The starting design is a nanobody of 118 residues, modelled against calpain-7 from Paramuricea clavata.

Target sequence: MVDIQSLCDDGRKFATEAVKYDEAGDIEQAIFFYSEASDALLKAWSVDNSLNIRSKVENYIARAEELYQHKGNDSVKKPLKSSQQVGDSTSFLFII

Starting nanobody: QVQLQESGGGLVQAGGSLRLSCAASGTIFRKNSMGWYRQAPGKEREFVATIFILGITYYADSVKGRFTISRDNAKNTVYLQMNSLKPEDTAVYYCAVIKRGFDDVAYWGQGTQVTVSS

Backbone model:
């Protein structure tokens, strides 16, 4: 039997790590942990669709994909909107 | 011009398996999530599975555990492996290019018929 609470807890922990590495500019670790967070939360959501986590997963996946697109750039800077994500949207996304 | 080339549909007995394929242009494939939808006669088109650029997957409840979506980046192809097929799986299956999120479909394939006989 899948433990939904454990999956949600894992999702929160991985998302916390993802933001930490994102803020530190460690793009590869940020991508990894956003992906792990998304995977855990999607497993939970597939068992209980009443969980209000769809937008959080969409945002984590979108951020991981954005970072992936910039991975090979000489100027590895956060996009103009990333400071808003870290300050407002990103912090909110990790409070589940 | 987006080209989605679906294949692998057909007639199969209940309990059987099929593998659907959908080839896309390399640019479309690399920049987008890909998915499968299906439409049975007289019903609305429904979600089956999505695979994101980074390989994360998500499935409709009705197919979870029986269907597997995968992608082959070398061939710019997305697959749907369908096992333990039931008559209720009979539908036209559509490959889709997903622009954003889970369900913002930008382009549809022409569809391939899957018929599961009892």
């Amino acid at each position: 039997m899948v433990d939904i609470q454990s999956l949600c807890d894992d999702g929160r922990k991985f998302a916390t790590e993802a933001v930490k590495y994102d803020e530190a500019g460690d793009i590869e670790q940020a991508i990894f942990f956003y992906s792990e967070a998304s995977d855990a939360l999607l497993k939970a959501w597939s068992v209980d669709n009443s969980l209000n986590i769809r937008s959080k997963v969409e945002n984590y996946i979108a951020r991981a994909e954005e970072l992936y697109q910039h991975k090979g750039n000489d100027s590895v800077k956060k996009p103009l909107k990333s400071s808003q994500q870290v300050g407002d949207s990103t912090s909110f996304l990790f409070i589940i | 011009q987006v080209q989605l080339q679906e294949s692998g549909g057909g007639l199969v007995q209940a309990g059987g398996s099929l593998r659907l394929s959908c080839a896309a242009s390399g640019t479309i494939f690399r920049k987008n999530s890909m998915g499968w939808y299906r439409q049975a006669p007289g019903k609305e088109r429904e979600f089956v599975a999505t695979i994101f650029i980074l390989g994360i997957t998500y499935y409709a409840d009705s197919v979870k555990g029986r269907f597997t979506i995968s992608r082959d980046n070398a061939k710019n192809t997305v697959y749907l492996q369908m096992n333990s097929l039931k008559p209720e799986d009979t539908a036209v299956y559509y490959c889709a290019v997903i622009k954003r999120g889970f369900d913002d479909v930008a382009y549809w394939g022409q569809g391939t018929q899957v018929t599961v006989s009892s």

Residues are numbered sequentially along each chain, not by an antibody scheme. All structures are predicted, and every effect comes from comparing computed interfaces rather than from measurement.

The nanobody sits against a helical face of the target. Its CDR2 loop lays F52, I53, L54, I56 and Y58 across the helices, while framework K64 hydrogen-bonds to target S46. From CDR3, F102 packs around target L42, W45 and V57, and D103 forms a salt bridge with target R54.

## Round 1: positions 52 and 56

F52->M and I56->T alter nanobody residues that both touch target I61, with I56 also reaching S35. The pair is predicted to impair binding severely, and no reliable pose emerges. Losing a ring and a bulky aliphatic group may leave I61 poorly covered, although their effects cannot be separated.

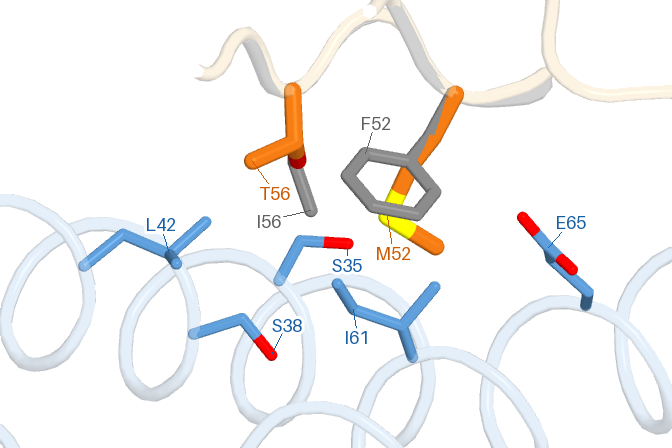
I56->T and F52->M overlaid on the earlier pose near target S35, L42 and I61, with old side chains gray, new ones orange and target residues blue. Each close-up shows one of several predicted models, with close polar atoms joined by dashes; only those that persist from model to model count as bonds in the text.

## Round 2: position 54

L54->G removes a side chain lying against target A64, E65 and Y68. The variant is expected to be a much weaker binder, with no dependable placement. Glycine offers nothing to pack there and may also loosen the loop.

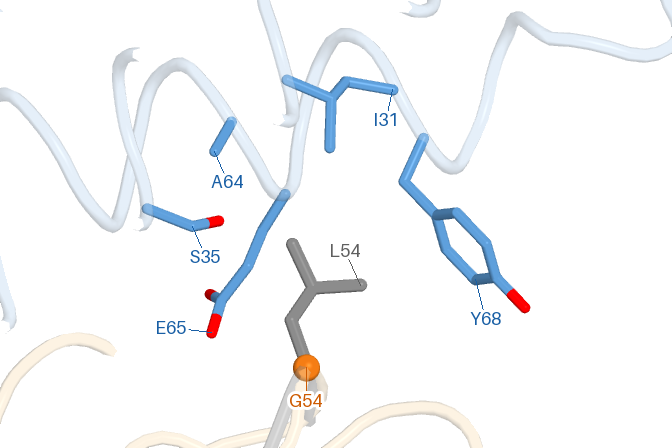
L54->G overlaid on the earlier pose beside target A64, E65 and Y68.

## Round 3: position 102

F102->N replaces the ring that contacts target L42, W45, R54, V57 and E58. This is predicted to impair binding greatly, leaving the pose uncertain. A small polar amide is probably a poor partner for this largely hydrophobic patch.

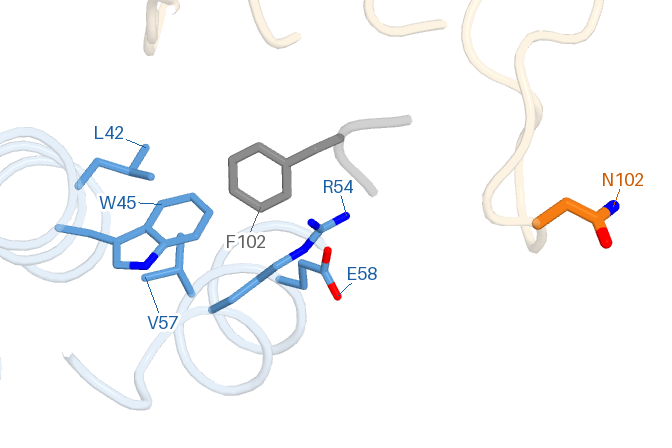
F102->N overlaid on the earlier pose near target L42, W45 and V57.

## Round 4: positions 54 and 101

L54->G again strips the side chain facing target A64, E65 and Y68, now alongside G101->E, where glycine grazes target E58. A much weaker binder is expected, without a settled pose. L54->G alone does the same, so little is learned about the glutamate.

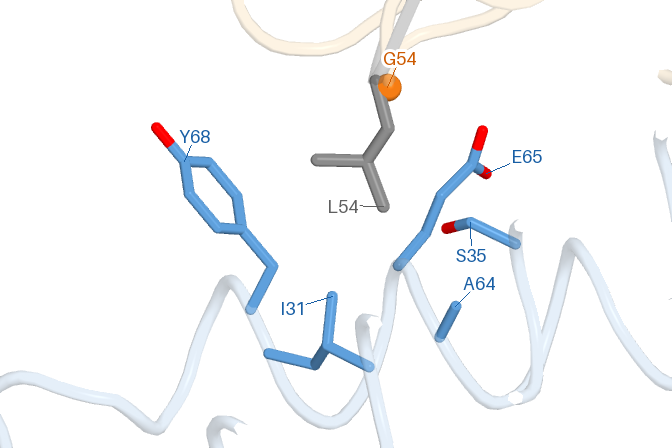
L54->G overlaid on the earlier pose near target A64, E65 and Y68.

## Round 5: positions 52 and 103

F52->V shrinks the residue on target I61, and D103->E lengthens the acid paired with target R54. Together they are predicted to impair binding sharply, and the complex cannot be placed with confidence. The charge survives, so lost packing or altered salt-bridge geometry could be responsible.

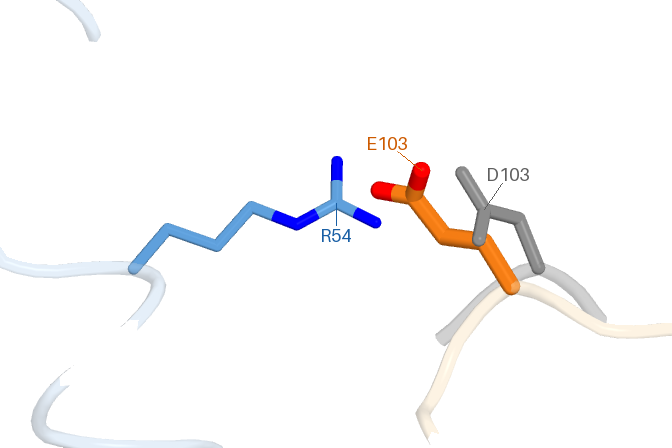
D103->E overlaid on the earlier pose next to target R54.

## Round 6: positions 33 and 101

S33->Y and G101->K enlarge small residues that only brush target E65 and E58, respectively. The result is expected to be a far weaker binder, with no convincing pose. Lysine could in principle complement E58, but either position may lack room.

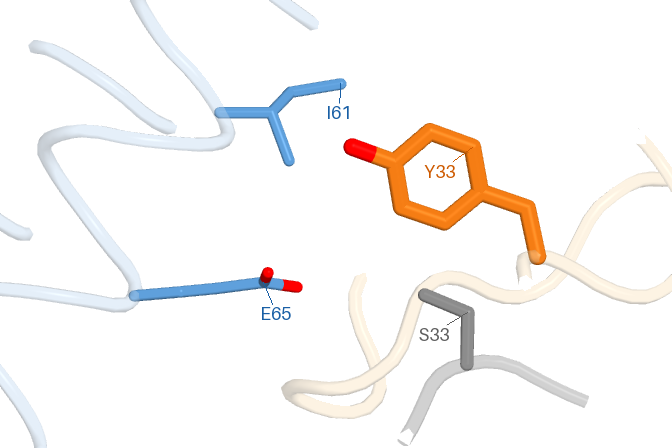
S33->Y with target I61 and E65.

## Round 7: positions 58 and 98

Y58->N removes a ring resting on target L42, W45 and S46, while I98->L alters a residue without steady target contact. The combination is predicted to impair binding heavily, and its pose is unreliable. Loss of the ring is the simpler explanation, though position 98 could influence the shape of CDR3.

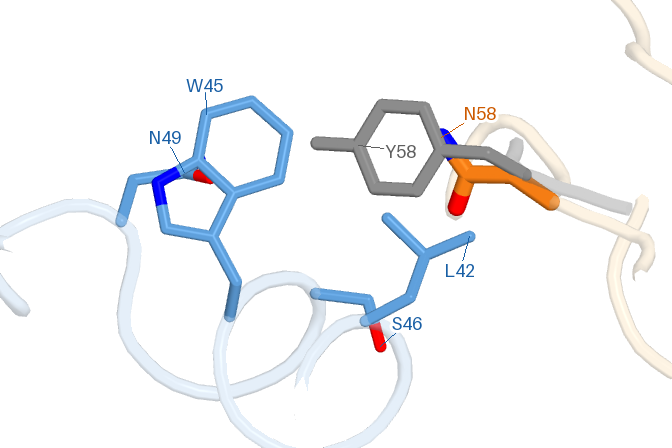
Y58->N near target L42, W45 and S46.

## Round 8: positions 54 and 102

L54->F enlarges the residue on target A64, E65 and Y68, and F102->W enlarges the one on target L42, W45, R54, V57 and E58. This variant is expected to be a stronger binder and becomes the working design.

F54 packs against S35, I61, A64 and E65, while W102 exchanges the E58 contact for I61. Elsewhere, nanobody F52 reaches target L42, S33 hydrogen-bonds to target E65, and the K31 backbone bonds to target Q69. Larger rings plausibly cover the nonpolar surface better, but neither substitution can be credited alone.

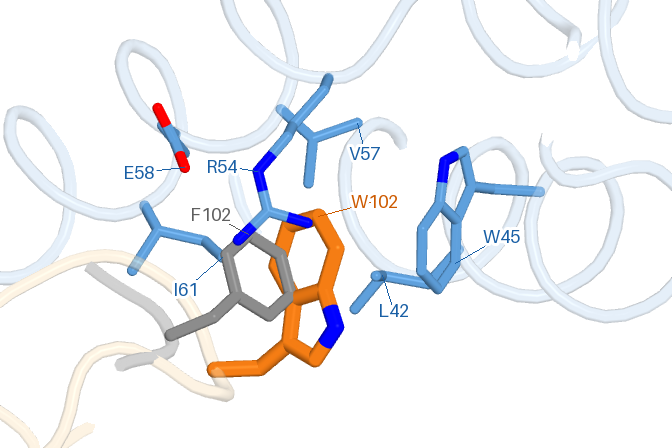
F102->W among target L42, W45, R54, V57 and I61.

## Round 9: position 58

Y58->R replaces the tyrosine now lying on target L42 and S46. It is predicted to impair binding drastically, with no trustworthy pose. A flexible, charged side chain probably covers the leucine less well than a ring does.

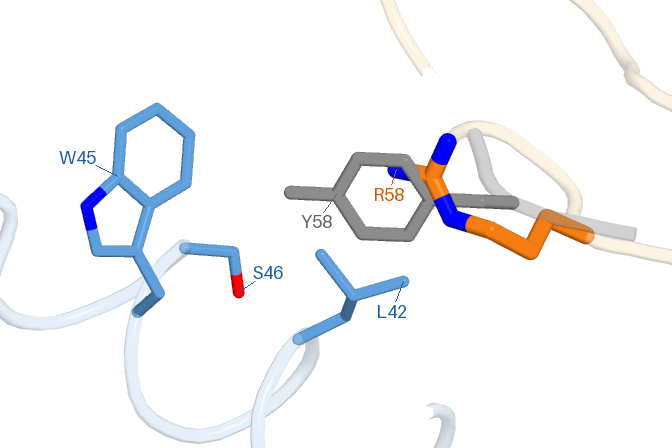
Y58->R beside target L42, W45 and S46.

## Round 10: positions 58 and 103

Y58->W enlarges the ring on target L42 and S46. D103->H removes an acid that pairs with target R54 but also lies near the like-charged target E58. The variant is expected to be a weaker binder.

The pose shifts, and W58 retains only L42. H103 packs on R54 and hydrogen-bonds to R54 and E58, while nanobody F52 loses target L42 and I56 loses target D39. The new bonds may not repay the lost salt bridge and packing.

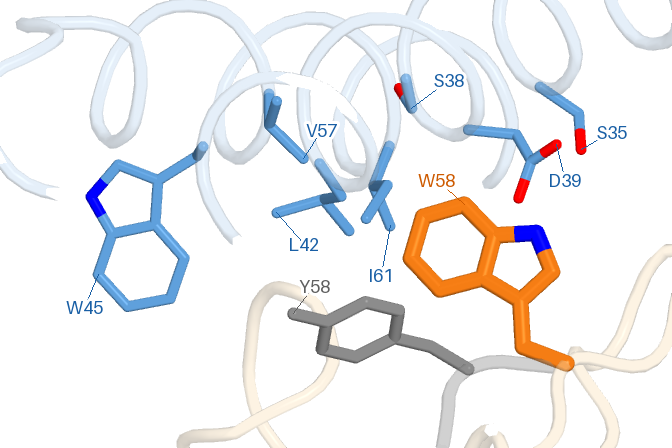
Y58->W with target D39, L42, W45 and neighbouring residues.

## Round 11: positions 100 and 103

In the working design, R100 forms a salt bridge with target E58 and a hydrogen bond with N59, and D103 pairs with target R54. R100->V with D103->W is predicted to impair binding profoundly, leaving no credible pose. Neither replacement can form an ion pair, which probably matters beside these charges.

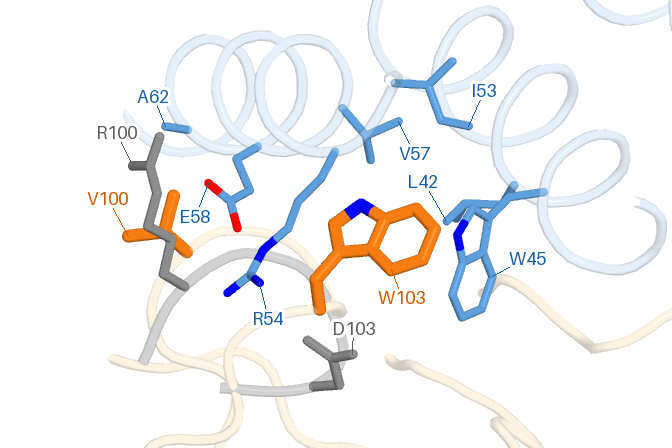
R100->V and D103->W near target W45, R54 and E58.

## Round 12: positions 31 and 33

K31->R changes the residue whose backbone bonds to target Q69, and S33->A removes the hydroxyl bonded to target E65. The pair is predicted to improve binding, and both substitutions enter the working design.

R31 and A33 only skim those partners. Nanobody R100 gains packing on target E58, D103 no longer sits close to that acid, and W102 loses target I61. Reduced repulsion may help, but the contacts at the substituted positions do not explain the gain.

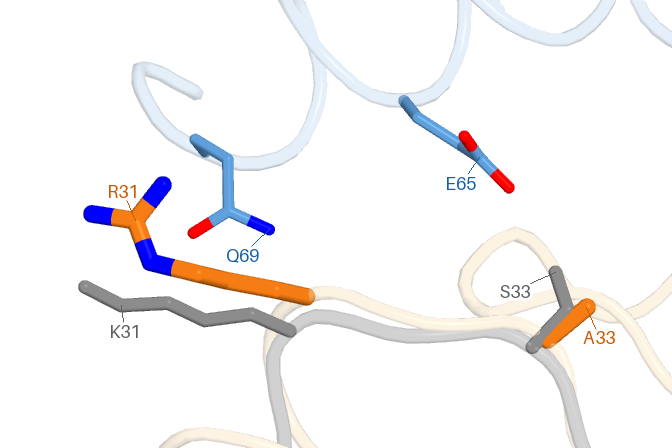
K31->R and S33->A beside target Q69 and E65.

## Round 13: positions 33 and 100

A33->Y enlarges a residue in light contact with target E65. R100->M replaces the arginine that packs and pairs with target E58 and bonds to N59. A far weaker binder is expected, with no well-defined pose. Crowding or the lost charge could explain it, as in rounds 6 and 11, but neither is tested alone.

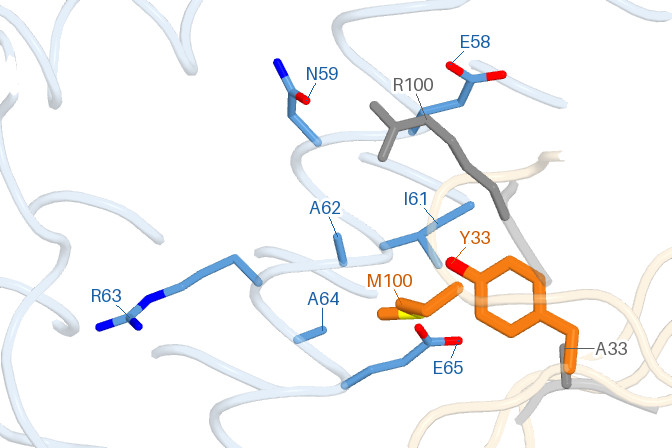
A33->Y and R100->M overlaid on the earlier pose near target E58, N59 and E65.

## Round 14: positions 31 and 103

R31->Y alters a residue grazing target Q69, and D103->L replaces the partner of target R54. These substitutions are predicted to impair binding badly, and the placement becomes uncertain. Leucine cannot balance the arginine's charge, though the new tyrosine may share responsibility.

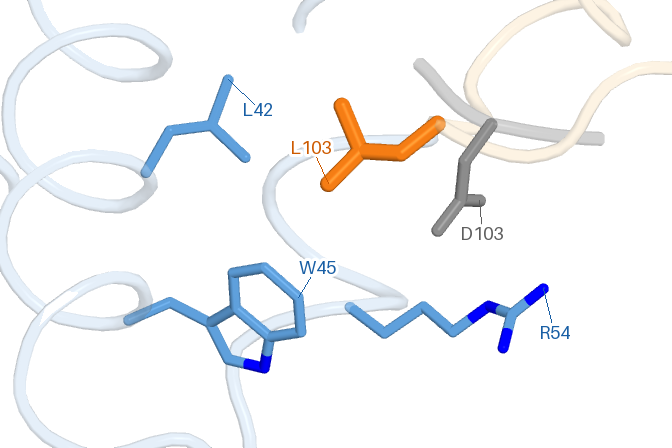
D103->L near target L42, W45 and R54.

## Round 15: position 56

I56->M changes the residue now packed against target S35 and D39. The variant is expected to be a much stronger binder and becomes the working design. M56 keeps those contacts and adds S38, while nanobody F54 gains target I31. The longer, unbranched chain probably follows the helix more closely and lets CDR2 settle.

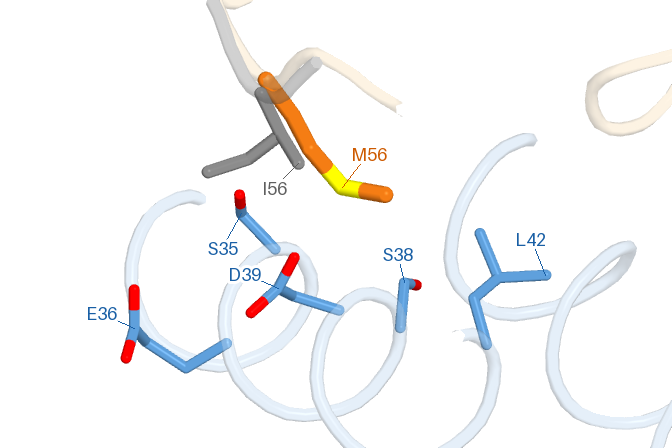
I56->M beside target S35, S38 and D39.

## Round 16: position 56

M56->H puts a ring where methionine lies along target S35, S38 and D39. This is predicted to impair binding severely, with no secure pose. Although those neighbours are polar, the site appears to prefer pliable nonpolar packing to a rigid, polar imidazole.

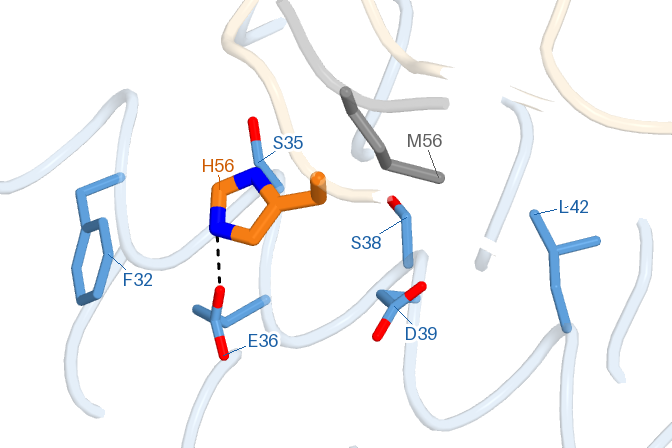
M56->H near target S35, S38 and D39.

## Round 17: position 58

Y58->F removes the hydroxyl from the ring on target L42. Predicted binding is essentially unchanged, and the working design keeps tyrosine. F58 contacts L42 and S46, suggesting that the ring matters more than its hydroxyl.

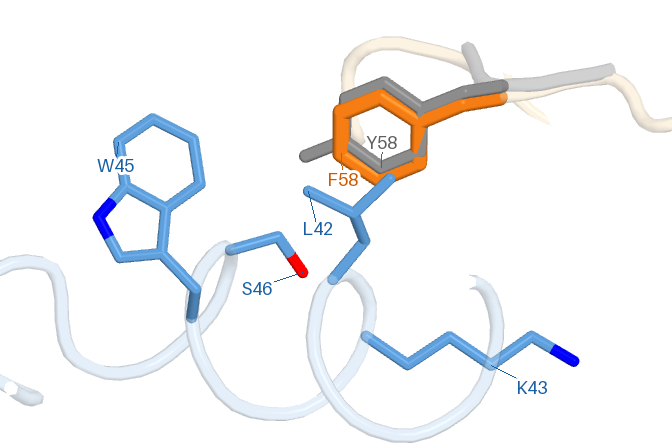
Y58->F beside target L42, W45 and S46.

## Round 18: position 31

R31->W changes a residue whose backbone, in the working design, again bonds to target Q69. The variant is expected to be a much weaker binder and lacks a reliable pose. A backbone contact does not explain this, but a bulky aromatic group may disturb CDR1, which would also fit round 14.

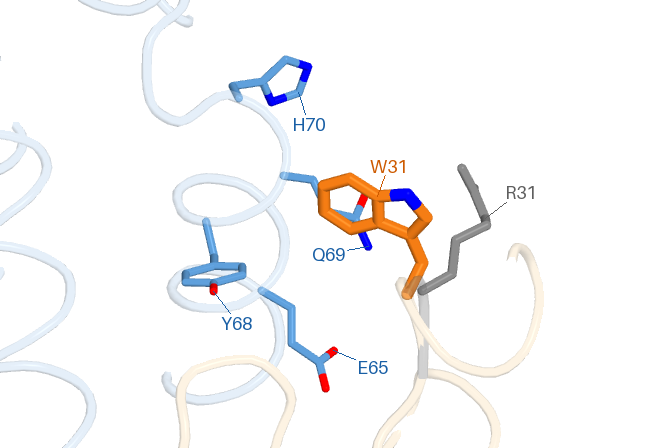
R31->W overlaid on the earlier pose near target Y68 and Q69.

## Round 19: position 57

T57->D alters a residue that just brushes target D39. Binding is predicted to stay about the same, so threonine is retained. D57 makes equally little contact, perhaps too little for the like charges to matter.

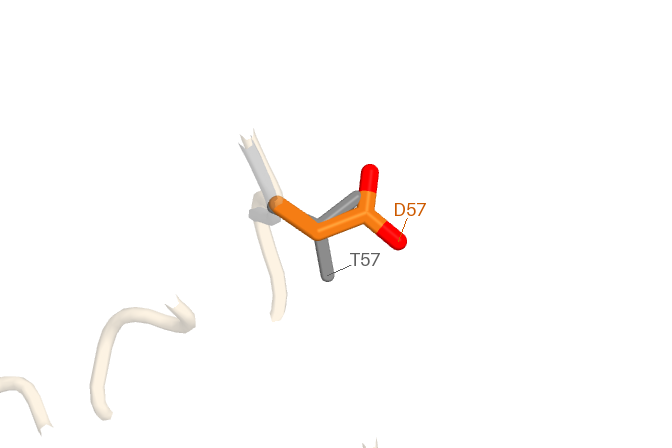
T57->D, with no target residue close enough to be drawn.

## What the predictions favor

The best design comes from round 15 and carries K31->R, S33->A, L54->F, I56->M and F102->W. It has a confidently modelled interface and is expected to be a much stronger binder than the start.

Final nanobody: QVQLQESGGGLVQAGGSLRLSCAASGTIFRRNAMGWYRQAPGKEREFVATIFIFGMTYYADSVKGRFTISRDNAKNTVYLQMNSLKPEDTAVYYCAVIKRGWDDVAYWGQGTQVTVSS

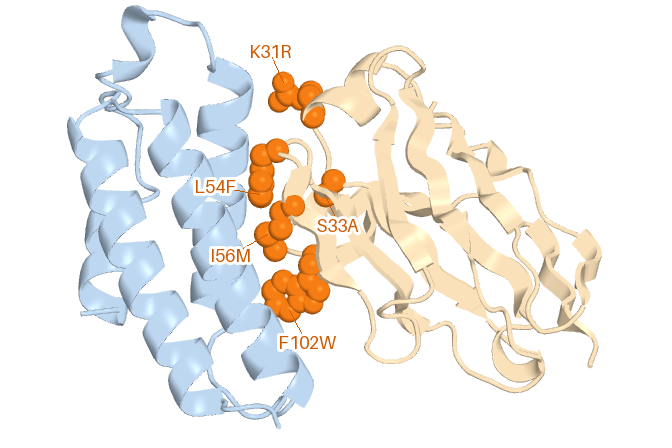
The whole final complex, with the target pale blue, the nanobody pale orange and side chains that differ from the start as orange spheres.

The predictions favor broad nonpolar coverage of the helices. In CDR2, F52 covers target I61, I53 meets E65, Y68 and Q69, and F54 spans the target from I31 and S35 to I61 and Y68. Flexible M56, the clearest single gain, lies along target S35, S38 and D39, and either tyrosine or phenylalanine at 58 covers target L42. In CDR3, a large aromatic residue at 102 suits the target's L42, W45 and V57 patch.

Complementary charges complete the modelled interface, with nanobody R100 against target E58 and D103 against target R54, although these positions are only ever changed alongside others. Arginine at 31, whose backbone bonds to target Q69, and a small residue at 33 accompany the best result.

The substitutions to avoid on their own evidence are glycine at 54, histidine at 56, arginine at 58, asparagine at 102 and tryptophan at 31. Paired substitutions also suggest caution about replacing F52, adding bulk at 33 or 101, or disturbing either salt bridge.